Side-chain replacements in a nanobody against ribonuclease P protein

The target was the ribonuclease P protein component from Alteromonadales, and the binder was a nanobody of 122 residues. Every structure here was modelled, and every binding outcome is a prediction from those models rather than a measurement.

Target sequence: MGENSFSRELRLLTPTHFEFVFKNATPAVSPNLTLLARHNDSPNPRLGITVAKKRVKKAHDRNRIKRIVRESFRNHQQSLPNIDIVVVGKSGLDKLSNQELFLVLSKLWKKLAKRCEKSQ

Starting nanobody: QVQLQESGGGLVQAGGSLRLSCAASGTGFRILIYGWYRQAPGKERELVASIFNNDTTDYADSVKGRFTISRDNAKNTVYLQMNSLKPEDTAVYYCAVIALFTRSLREIDEYWGQGTQVTVSS

Backbone model:
């Protein structure tokens, strides 16, 4: 638990957590990923990930994508407001390299943070 | 399941305008995001514009100020008004939606139309 692990308190785990975001989200959209966010009442930003099997068929690709999303989130955590974020995987996501994924996510976190500041 | 039908493409002279439409049909879902994408021959598909259900919009830098995305809630329809068209806007334009299914609070997915050709002659 003292590692750079993604703690349970930073995760969106239940259907109710996801519905909260989906009801009134601020989006950040790209061709292969969409982020949806909503201000929470938690002292931290929190993350949920959905990557459908029909979008990314190979389990190792889904696991790679989820790992990179979580790592990118941890690296940007200090610059994010207290928002619940759902990452939605889209077509072609598995074709992005690790470097491309980190670059896309970096841009999306920043866009999301800027937009959520204005909606406060 | 969600079905999408684009219309409004065609041939137009540079400087001209076109209005694309995309209607979503089916039951048991709520659309969270409408998007317009395009793909020119030999190029990657790119996001052109998107609109969320609270009317937050995004535009690609290359179309900002020239294209306007809008929607009609009553008809589950999204529009792309394309003004001041340039030859580099020539592409197949695709409608896409992110839909949430009402029976599951977590079941969310992306659906695509078949595309409509836009050709801008110089």
């Amino acid at each position: 638990m003292g590692e750079n692990s993604f703690s349970r308190e930073l995760r969106l785990l239940t259907p109710t957590h996801f519905e909260f975001v989906f009801k009134n989200a601020t989006p950040a959209v790209s061709p292969n990923l969409t982020l949806l966010a909503r201000h929470n009442d938690s002292p931290n930003p929190r993350l949920g990930i959905t990557v459908a099997k029909k979008r990314v068929k190979k389990a190792h690709d889904r696991n790679r994508i989820k790992r990179i999303v979580r790592e990118s989130f941890r690296n940007h955590q200090q610059s994010l407001p207290n928002i619940d974020i759902v990452v939605v995987g889209k077509s072609g996501l598995d074709k992005l390299s690790n470097q491309e994924l980190f670059l896309v996510l970096s841009k999306l976190w920043k866009k999301l943070a800027k937009r959520c500041e204005k909606s406060q | 399941q969600v079905q999408l039908q684009e219309s409004g493409g065609g041939l137009v002279q540079a400087g001209g305008s076109l209005r694309l439409s995309c209607a979503a049909s089916g039951t048991g879902f709520r659309i969270l995001i409408y998007g317009w994408y395009r793909q020119a021959p030999g190029k990657e598909r790119e996001l052109v514009a998107s609109i969320f259900n609270n009317d937050t919009t995004d535009y690609a830098d290359s179309v900002k100020g020239r294209f306007t995305i809008s929607r009609d809630n009553a008809k589950n329809t999204v529009y792309l008004q394309m003004n001041s068209l340039k030859p580099e806007d020539t592409a197949v334009y695709y409608c896409a939606v992110i839909a949430l299914f009402t029976r599951s609070l977590r079941e969310i997915d992306e659906y695509w139309g078949q595309g409509t050709q836009v050709t801008v002659s110089s």

Numbering runs sequentially along each chain, without an antibody scheme. In the starting model, the binder's L32, L100 and I108 gathered around F22 on a target helix, while its L105 and R106 covered nearby P15, F18 and E19. The binder's I33, L47, F52 and I98 lay over a mostly nonpolar stretch comprising the target's A25, P27, V29 and T34. Its acidic D58, D109 and E110 paired with target lysines and arginines. Each design was built on the incumbent, the best design up to that point, and compared with it.

Design 1. L105→G removed a CDR3 side chain that rested on the target's P15 and E19. Predicted affinity was about unchanged. The glycine only grazed the helix, and the binder's N54 gained a hydrogen bond to the backbone of target A25. The leucine seemed dispensable in this setting, and the starting design remained the incumbent.

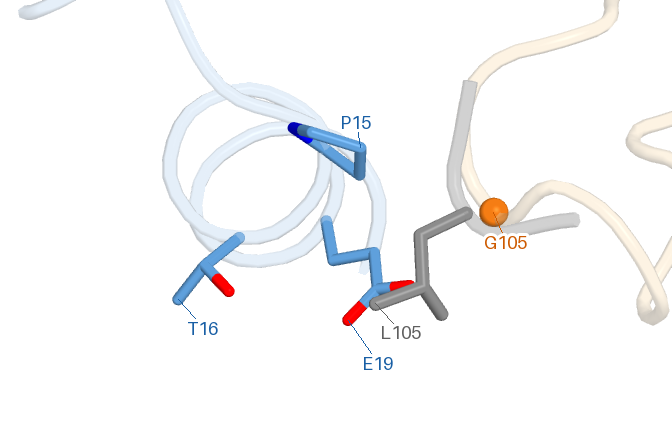
L105→G near target P15, T16 and E19, with the old side chain in gray, the new one in orange and target residues in blue. The close-ups each come from a single predicted structure, whose polar contacts are dashed; the text counts only contacts that most of the models share.

Design 2. L32→A shortened a CDR1 residue lying against the target's F22. The design came out level in the prediction and was not kept. Alanine still reached F22, and the binder's I33 picked up target L36, which may have offset the lost bulk.

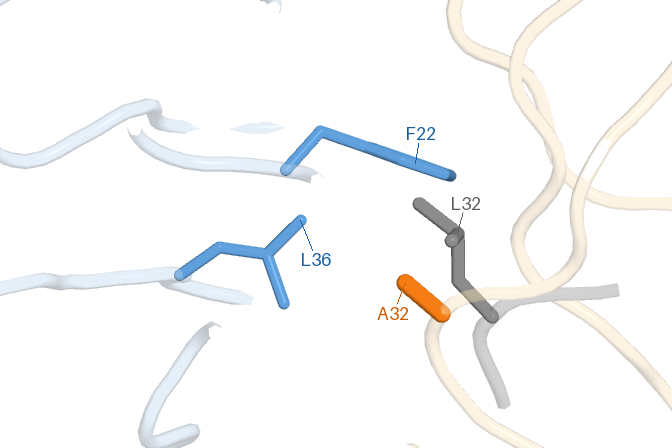
L32→A beside target F22 and L36.

Design 3. I33→L changed the branching of a CDR1 side chain in contact with the target's V29. The predicted effect was neutral. Leucine met target P27 instead, apparently trading one nonpolar contact for a comparable one, and I33 stayed.

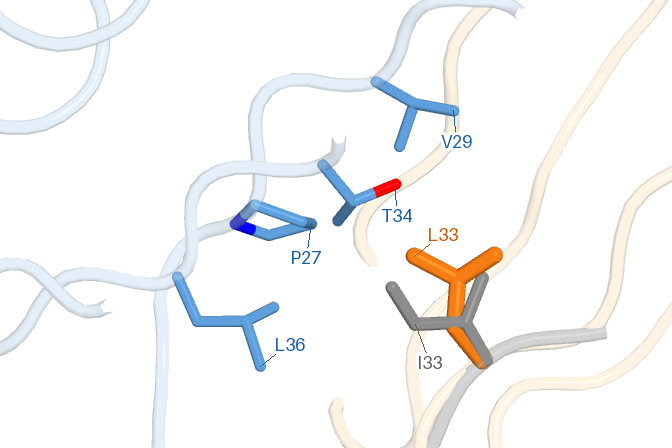
I33→L with target P27, V29, T34 and L36.

Design 4. I33→F was combined with E110→D. The isoleucine touched target V29, while the CDR3 glutamate formed a salt bridge with target K90 and a backbone hydrogen bond to target R55. This design was expected to be a weaker binder. Phenylalanine only brushed P27, and aspartate stayed against K90 but made neither polar interaction. The binder's R106 also left target P15. The shorter acid may have lacked reach, though either replacement could have been responsible.

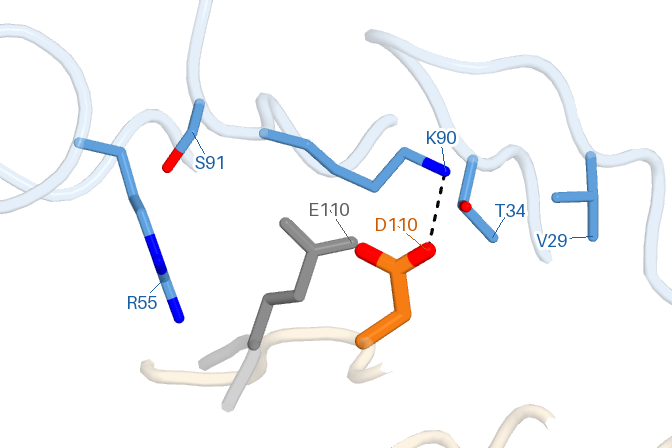
E110→D among target V29, T34, R55, K90 and S91.

Design 5. F52→L replaced a CDR2 ring that covered the target's A25 and P27. It came out behind in the prediction. Leucine kept both partners, and although the binder's L105 lost target E19, new contacts appeared elsewhere, including hydrogen bonds to target N24 and L13. The contacts did not explain the decline.

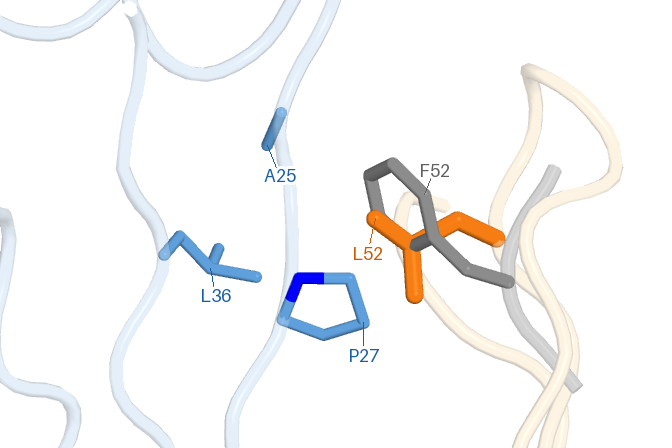
F52→L next to target A25, P27 and L36.

Design 6. R106→I took the charge from a CDR3 residue lying on the target's P15 and F18. Predicted affinity held steady, so the incumbent stood. Isoleucine retained only F18, and the binder's L105 slipped off target E19. The arginine's charge therefore seemed unnecessary on this nonpolar part of the helix.

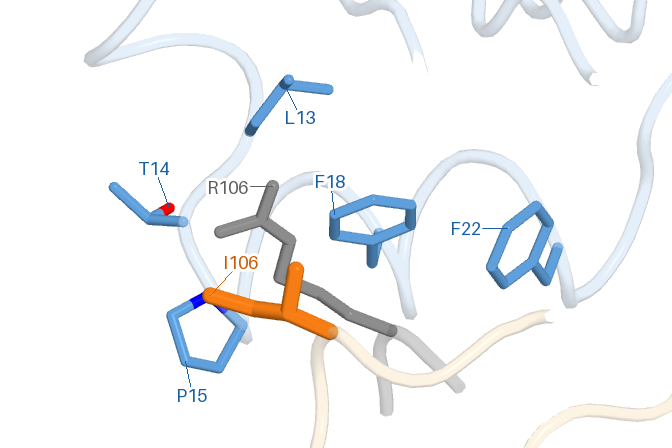
R106→I with target L13, T14, P15, F18 and F22.

Design 7. S50→L enlarged a CDR2 residue that scarcely reached the target's V29. The predicted effect was positive, and this became the incumbent. Leucine settled against V29, probably covering that hydrophobic strand residue better than a small hydroxyl side chain could. The binder's N53 and N54 gained hydrogen bonds to the target's F22 backbone and N24, and its I108 reached target T50. In exchange, binder Y37, L47 and D58 lost their contacts with target K90, V29 and K111, respectively.

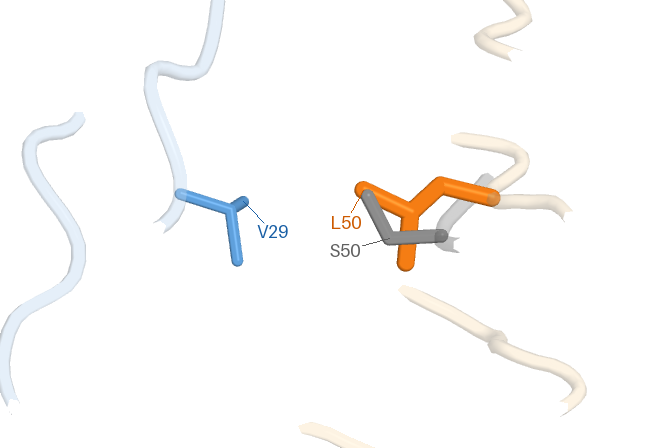
S50→L facing target V29.

Design 8. I33→V, D58→M and E110→L were made together. In the incumbent, I33 touched target P27, D58 paired with target R115, and E110 engaged target K90 and R55. Predicted affinity was far lower, and the model could not place the binder reliably. Stripping acidic partners from a basic surface was a plausible cause, but the three replacements could not be judged separately.

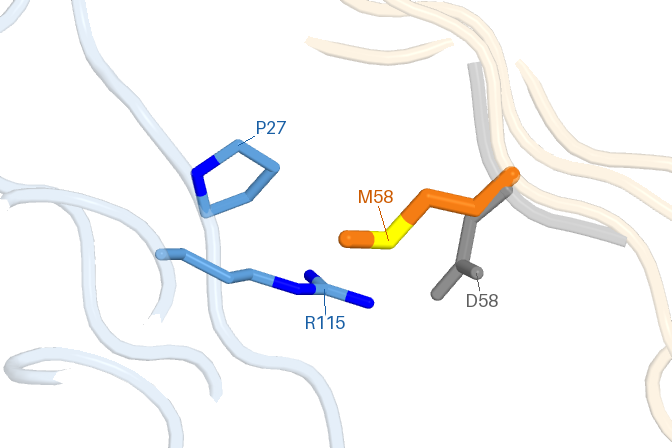
D58→M laid onto the earlier design's pose, with target P27 and R115.

Design 9. L100→P put proline in place of a CDR3 leucine that leaned on the target's F22. The design fell far behind in the prediction. Proline made no lasting contact with the target, and the binder's Y111 lost a hydrogen bond to target K54, although its I33 gained target L36. The cost probably came from uncovering F22, from proline constraining the loop backbone, or from both.

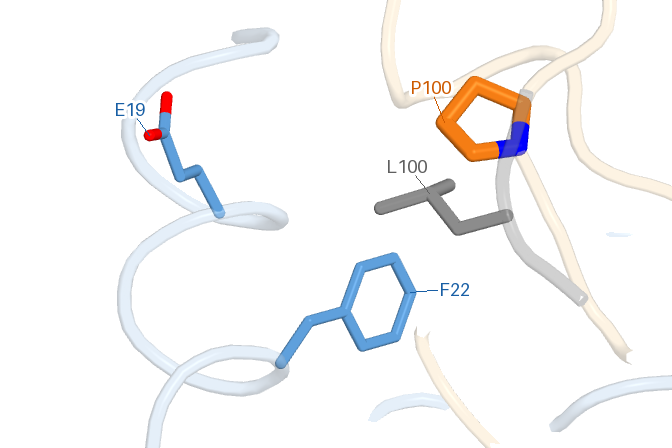
L100→P near target E19 and F22.

Design 10. N54→G removed a CDR2 side chain that hydrogen-bonded to the target's N24. It was expected to be a stronger binder and took over as incumbent. Glycine had no persistent contact of its own, but the binder's F52 reached target T26 and its N53 moved against target N24. Hydrogen bonds to the target's F22 backbone and K54 were lost, as was the contact with target T50. Glycine's backbone freedom may have let CDR2 seat more comfortably.

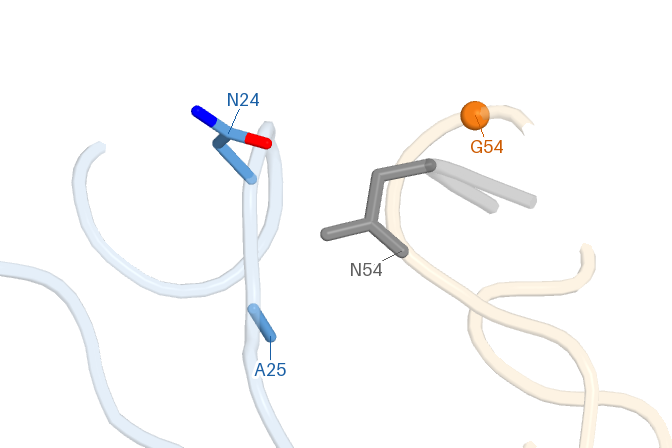
N54→G beside target N24 and A25.

Design 11. R30→N was paired with I108→M. The CDR1 arginine formed a salt bridge with target E19, and the CDR3 isoleucine lay against target F22 and V88. The predicted effect was strongly negative. Asparagine held no target residue, whereas methionine kept both partners and added L36. The binder's I98 gained target T34, and its R106 lost target F18. The broken salt bridge was a likely contributor, though a poorer fit of methionine could not be excluded.

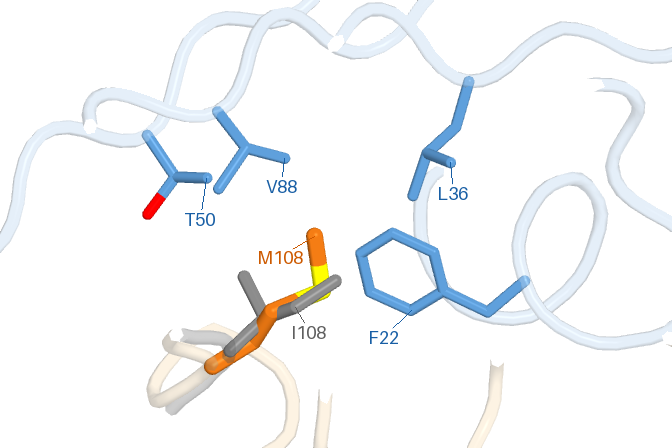
I108→M among target F22, L36, T50 and V88.

Design 12. L32→I altered a contact with the target's F22, and T56→N changed a CDR2 residue with no regular partner. The pair came out ahead in the prediction and was carried forward. Isoleucine stayed on F22, asparagine found no consistent partner in this model, and the binder's R106 gained a backbone hydrogen bond to target T50. A subtle reseating was possible, but neither replacement could be credited alone.

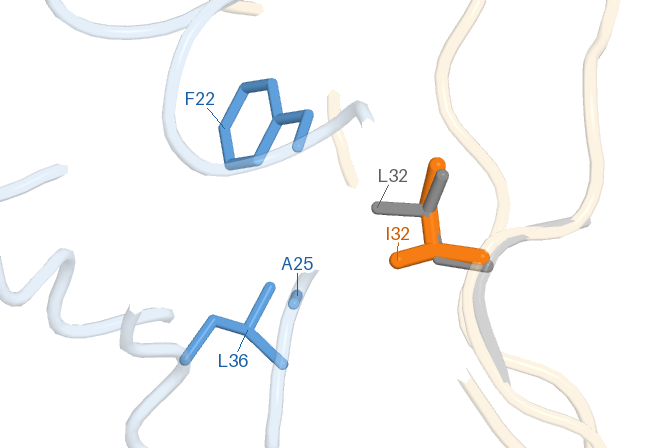
L32→I with target F22, A25 and L36.

Design 13. R30→L and E110→Q neutralized the residues that formed salt bridges with the target's E19 and K90, respectively. Predicted affinity was lower. Leucine did not engage the target, while glutamine hydrogen-bonded to K90 and preserved the backbone bond to target R55. With so much else retained, the loss of one or both charge pairs was the likeliest reason.

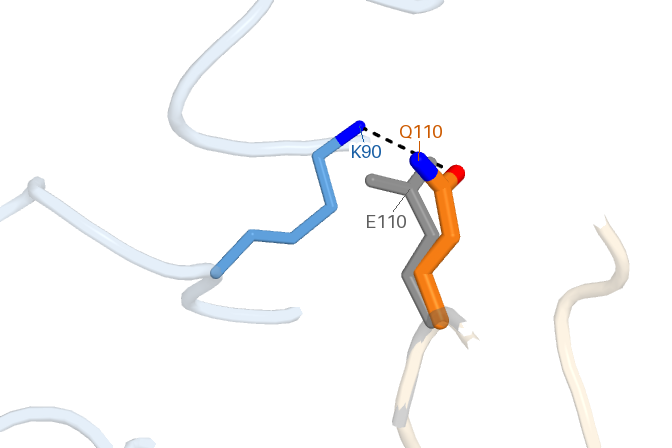
E110→Q facing target K90.

Design 14. L50→S restored the original serine where leucine now only skimmed the target's P27, V29 and R115. This was expected to be a much weaker binder. Serine lost touch with the target, and the binder's R106 lost its backbone bond to target T50, though its I98 gained target T34. Together with design 7, this suggested that the leucine mattered more than its light contacts implied, perhaps by filling space between the proteins.

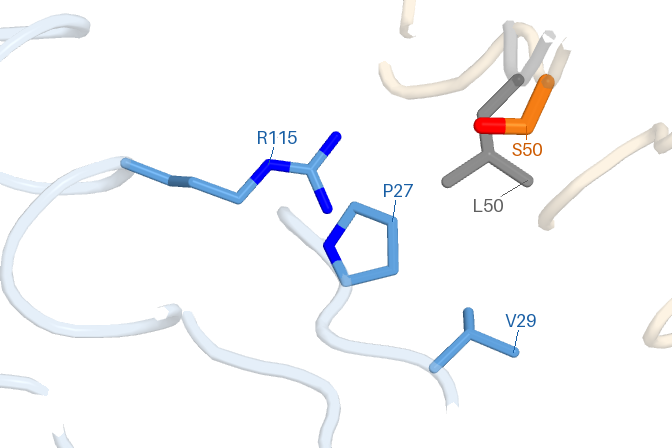
L50→S with target P27, V29 and R115.

Design 15. F52→A, I98→L and R106→F were introduced at once. F52 covered target T26 and P27, and I98 lightly touched target T34, L36 and K90. R106 lay on target F18 and hydrogen-bonded to target L13 and T50. Predicted affinity rose, making this the incumbent. F106 spread over target T14, P15 and F18 and kept the backbone bond to T50, while A52 retained P27 and L98 remained loosely engaged. The binder's I32 gained target L36, its L50 closed on P27, and its N53 regained the target's F22 backbone, while a few contacts went, including binder D109's salt bridge to target K54. The new ring plausibly suited the nonpolar helix face, and alanine may have let CDR2 approach more closely, but no replacement was isolated.

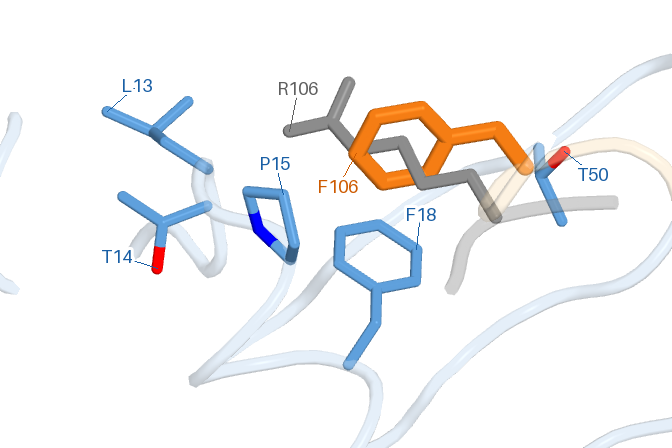
R106→F among target L13, T14, P15, F18 and T50.

Design 16. N53→S was combined with L105→G. The asparagine rested on target K23 and hydrogen-bonded to the backbone of target F22 and A25, while the leucine touched target P15. The design came out far behind in the prediction. Serine bonded to the F22 and K23 backbone but lost A25, and glycine left the target. The whole binder shifted, regaining framework contacts with target K90 and V29 but giving up the salt bridge to target E19. Since L105→G had been neutral in design 1, suspicion fell on N53→S, although the surrounding interface had since changed.

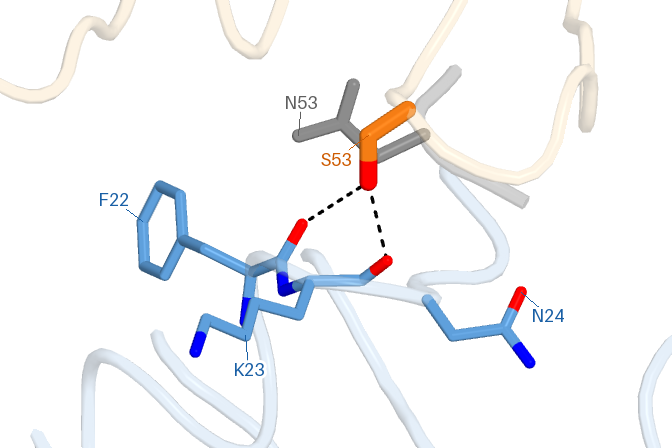
N53→S beside target F22, K23 and N24.

Design 17. L105→M and E110→Y replaced the leucine on target P15 and the glutamate paired with target K90. The predicted effect was negative. Methionine added target E19, and tyrosine lay against K90 and hydrogen-bonded to target T34. The binder's D109 also regained target K54. These gains apparently did not repay the loss of the K90 salt bridge, binder I32's contact with target L36, and binder F106's bond to target T50.

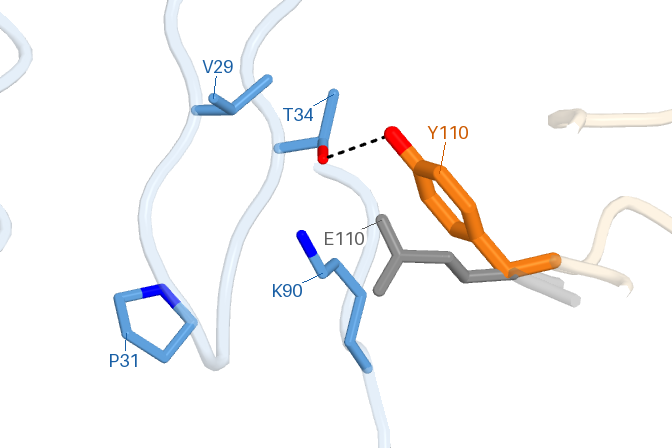
E110→Y with target V29, P31, T34 and K90.

The best overall was design 15, which carried L32→I, S50→L, F52→A, N54→G, T56→N, I98→L and R106→F. It was expected to be a far stronger binder than the start, and its interface was modelled with confidence.

Final nanobody: QVQLQESGGGLVQAGGSLRLSCAASGTGFRIIIYGWYRQAPGKERELVALIANGDNTDYADSVKGRFTISRDNAKNTVYLQMNSLKPEDTAVYYCAVLALFTRSLFEIDEYWGQGTQVTVSS

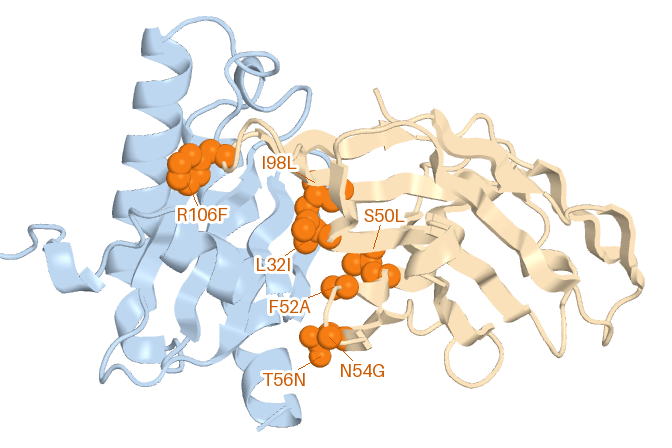
The final complex, with the target in pale blue, the binder in pale orange and side chains that differ from the start as orange spheres.

For this target, the predictions favored hydrophobic cover of a helix and the neighbouring strands. The binder's I32, L100 and I108 surrounded target F22, and proline at 100 was very costly. Binder position 50 needed leucine rather than serine over target P27 and V29, the best-supported preference. Phenylalanine at binder position 106 fitted target P15 and F18, and alanine at 52 sufficed beside target P27, though both arrived in the same design. Leucine at 52 was unfavorable.

In CDR2, the predictions favored glycine at 54 and, less certainly, asparagine at 53. In the final model, the binder's N53 and N56 hydrogen-bonded along the target's F22 to A25 stretch.

They also favored complementary charges: binder R30 with target E19, binder D58 with target K111 and R115, binder D109 with target R55, and binder E110 with target K90. Every design that replaced R30, D58 or E110 had lower predicted affinity, although each carried more than one replacement. On that evidence, trading these salt bridges for neutral contacts was the main thing to avoid.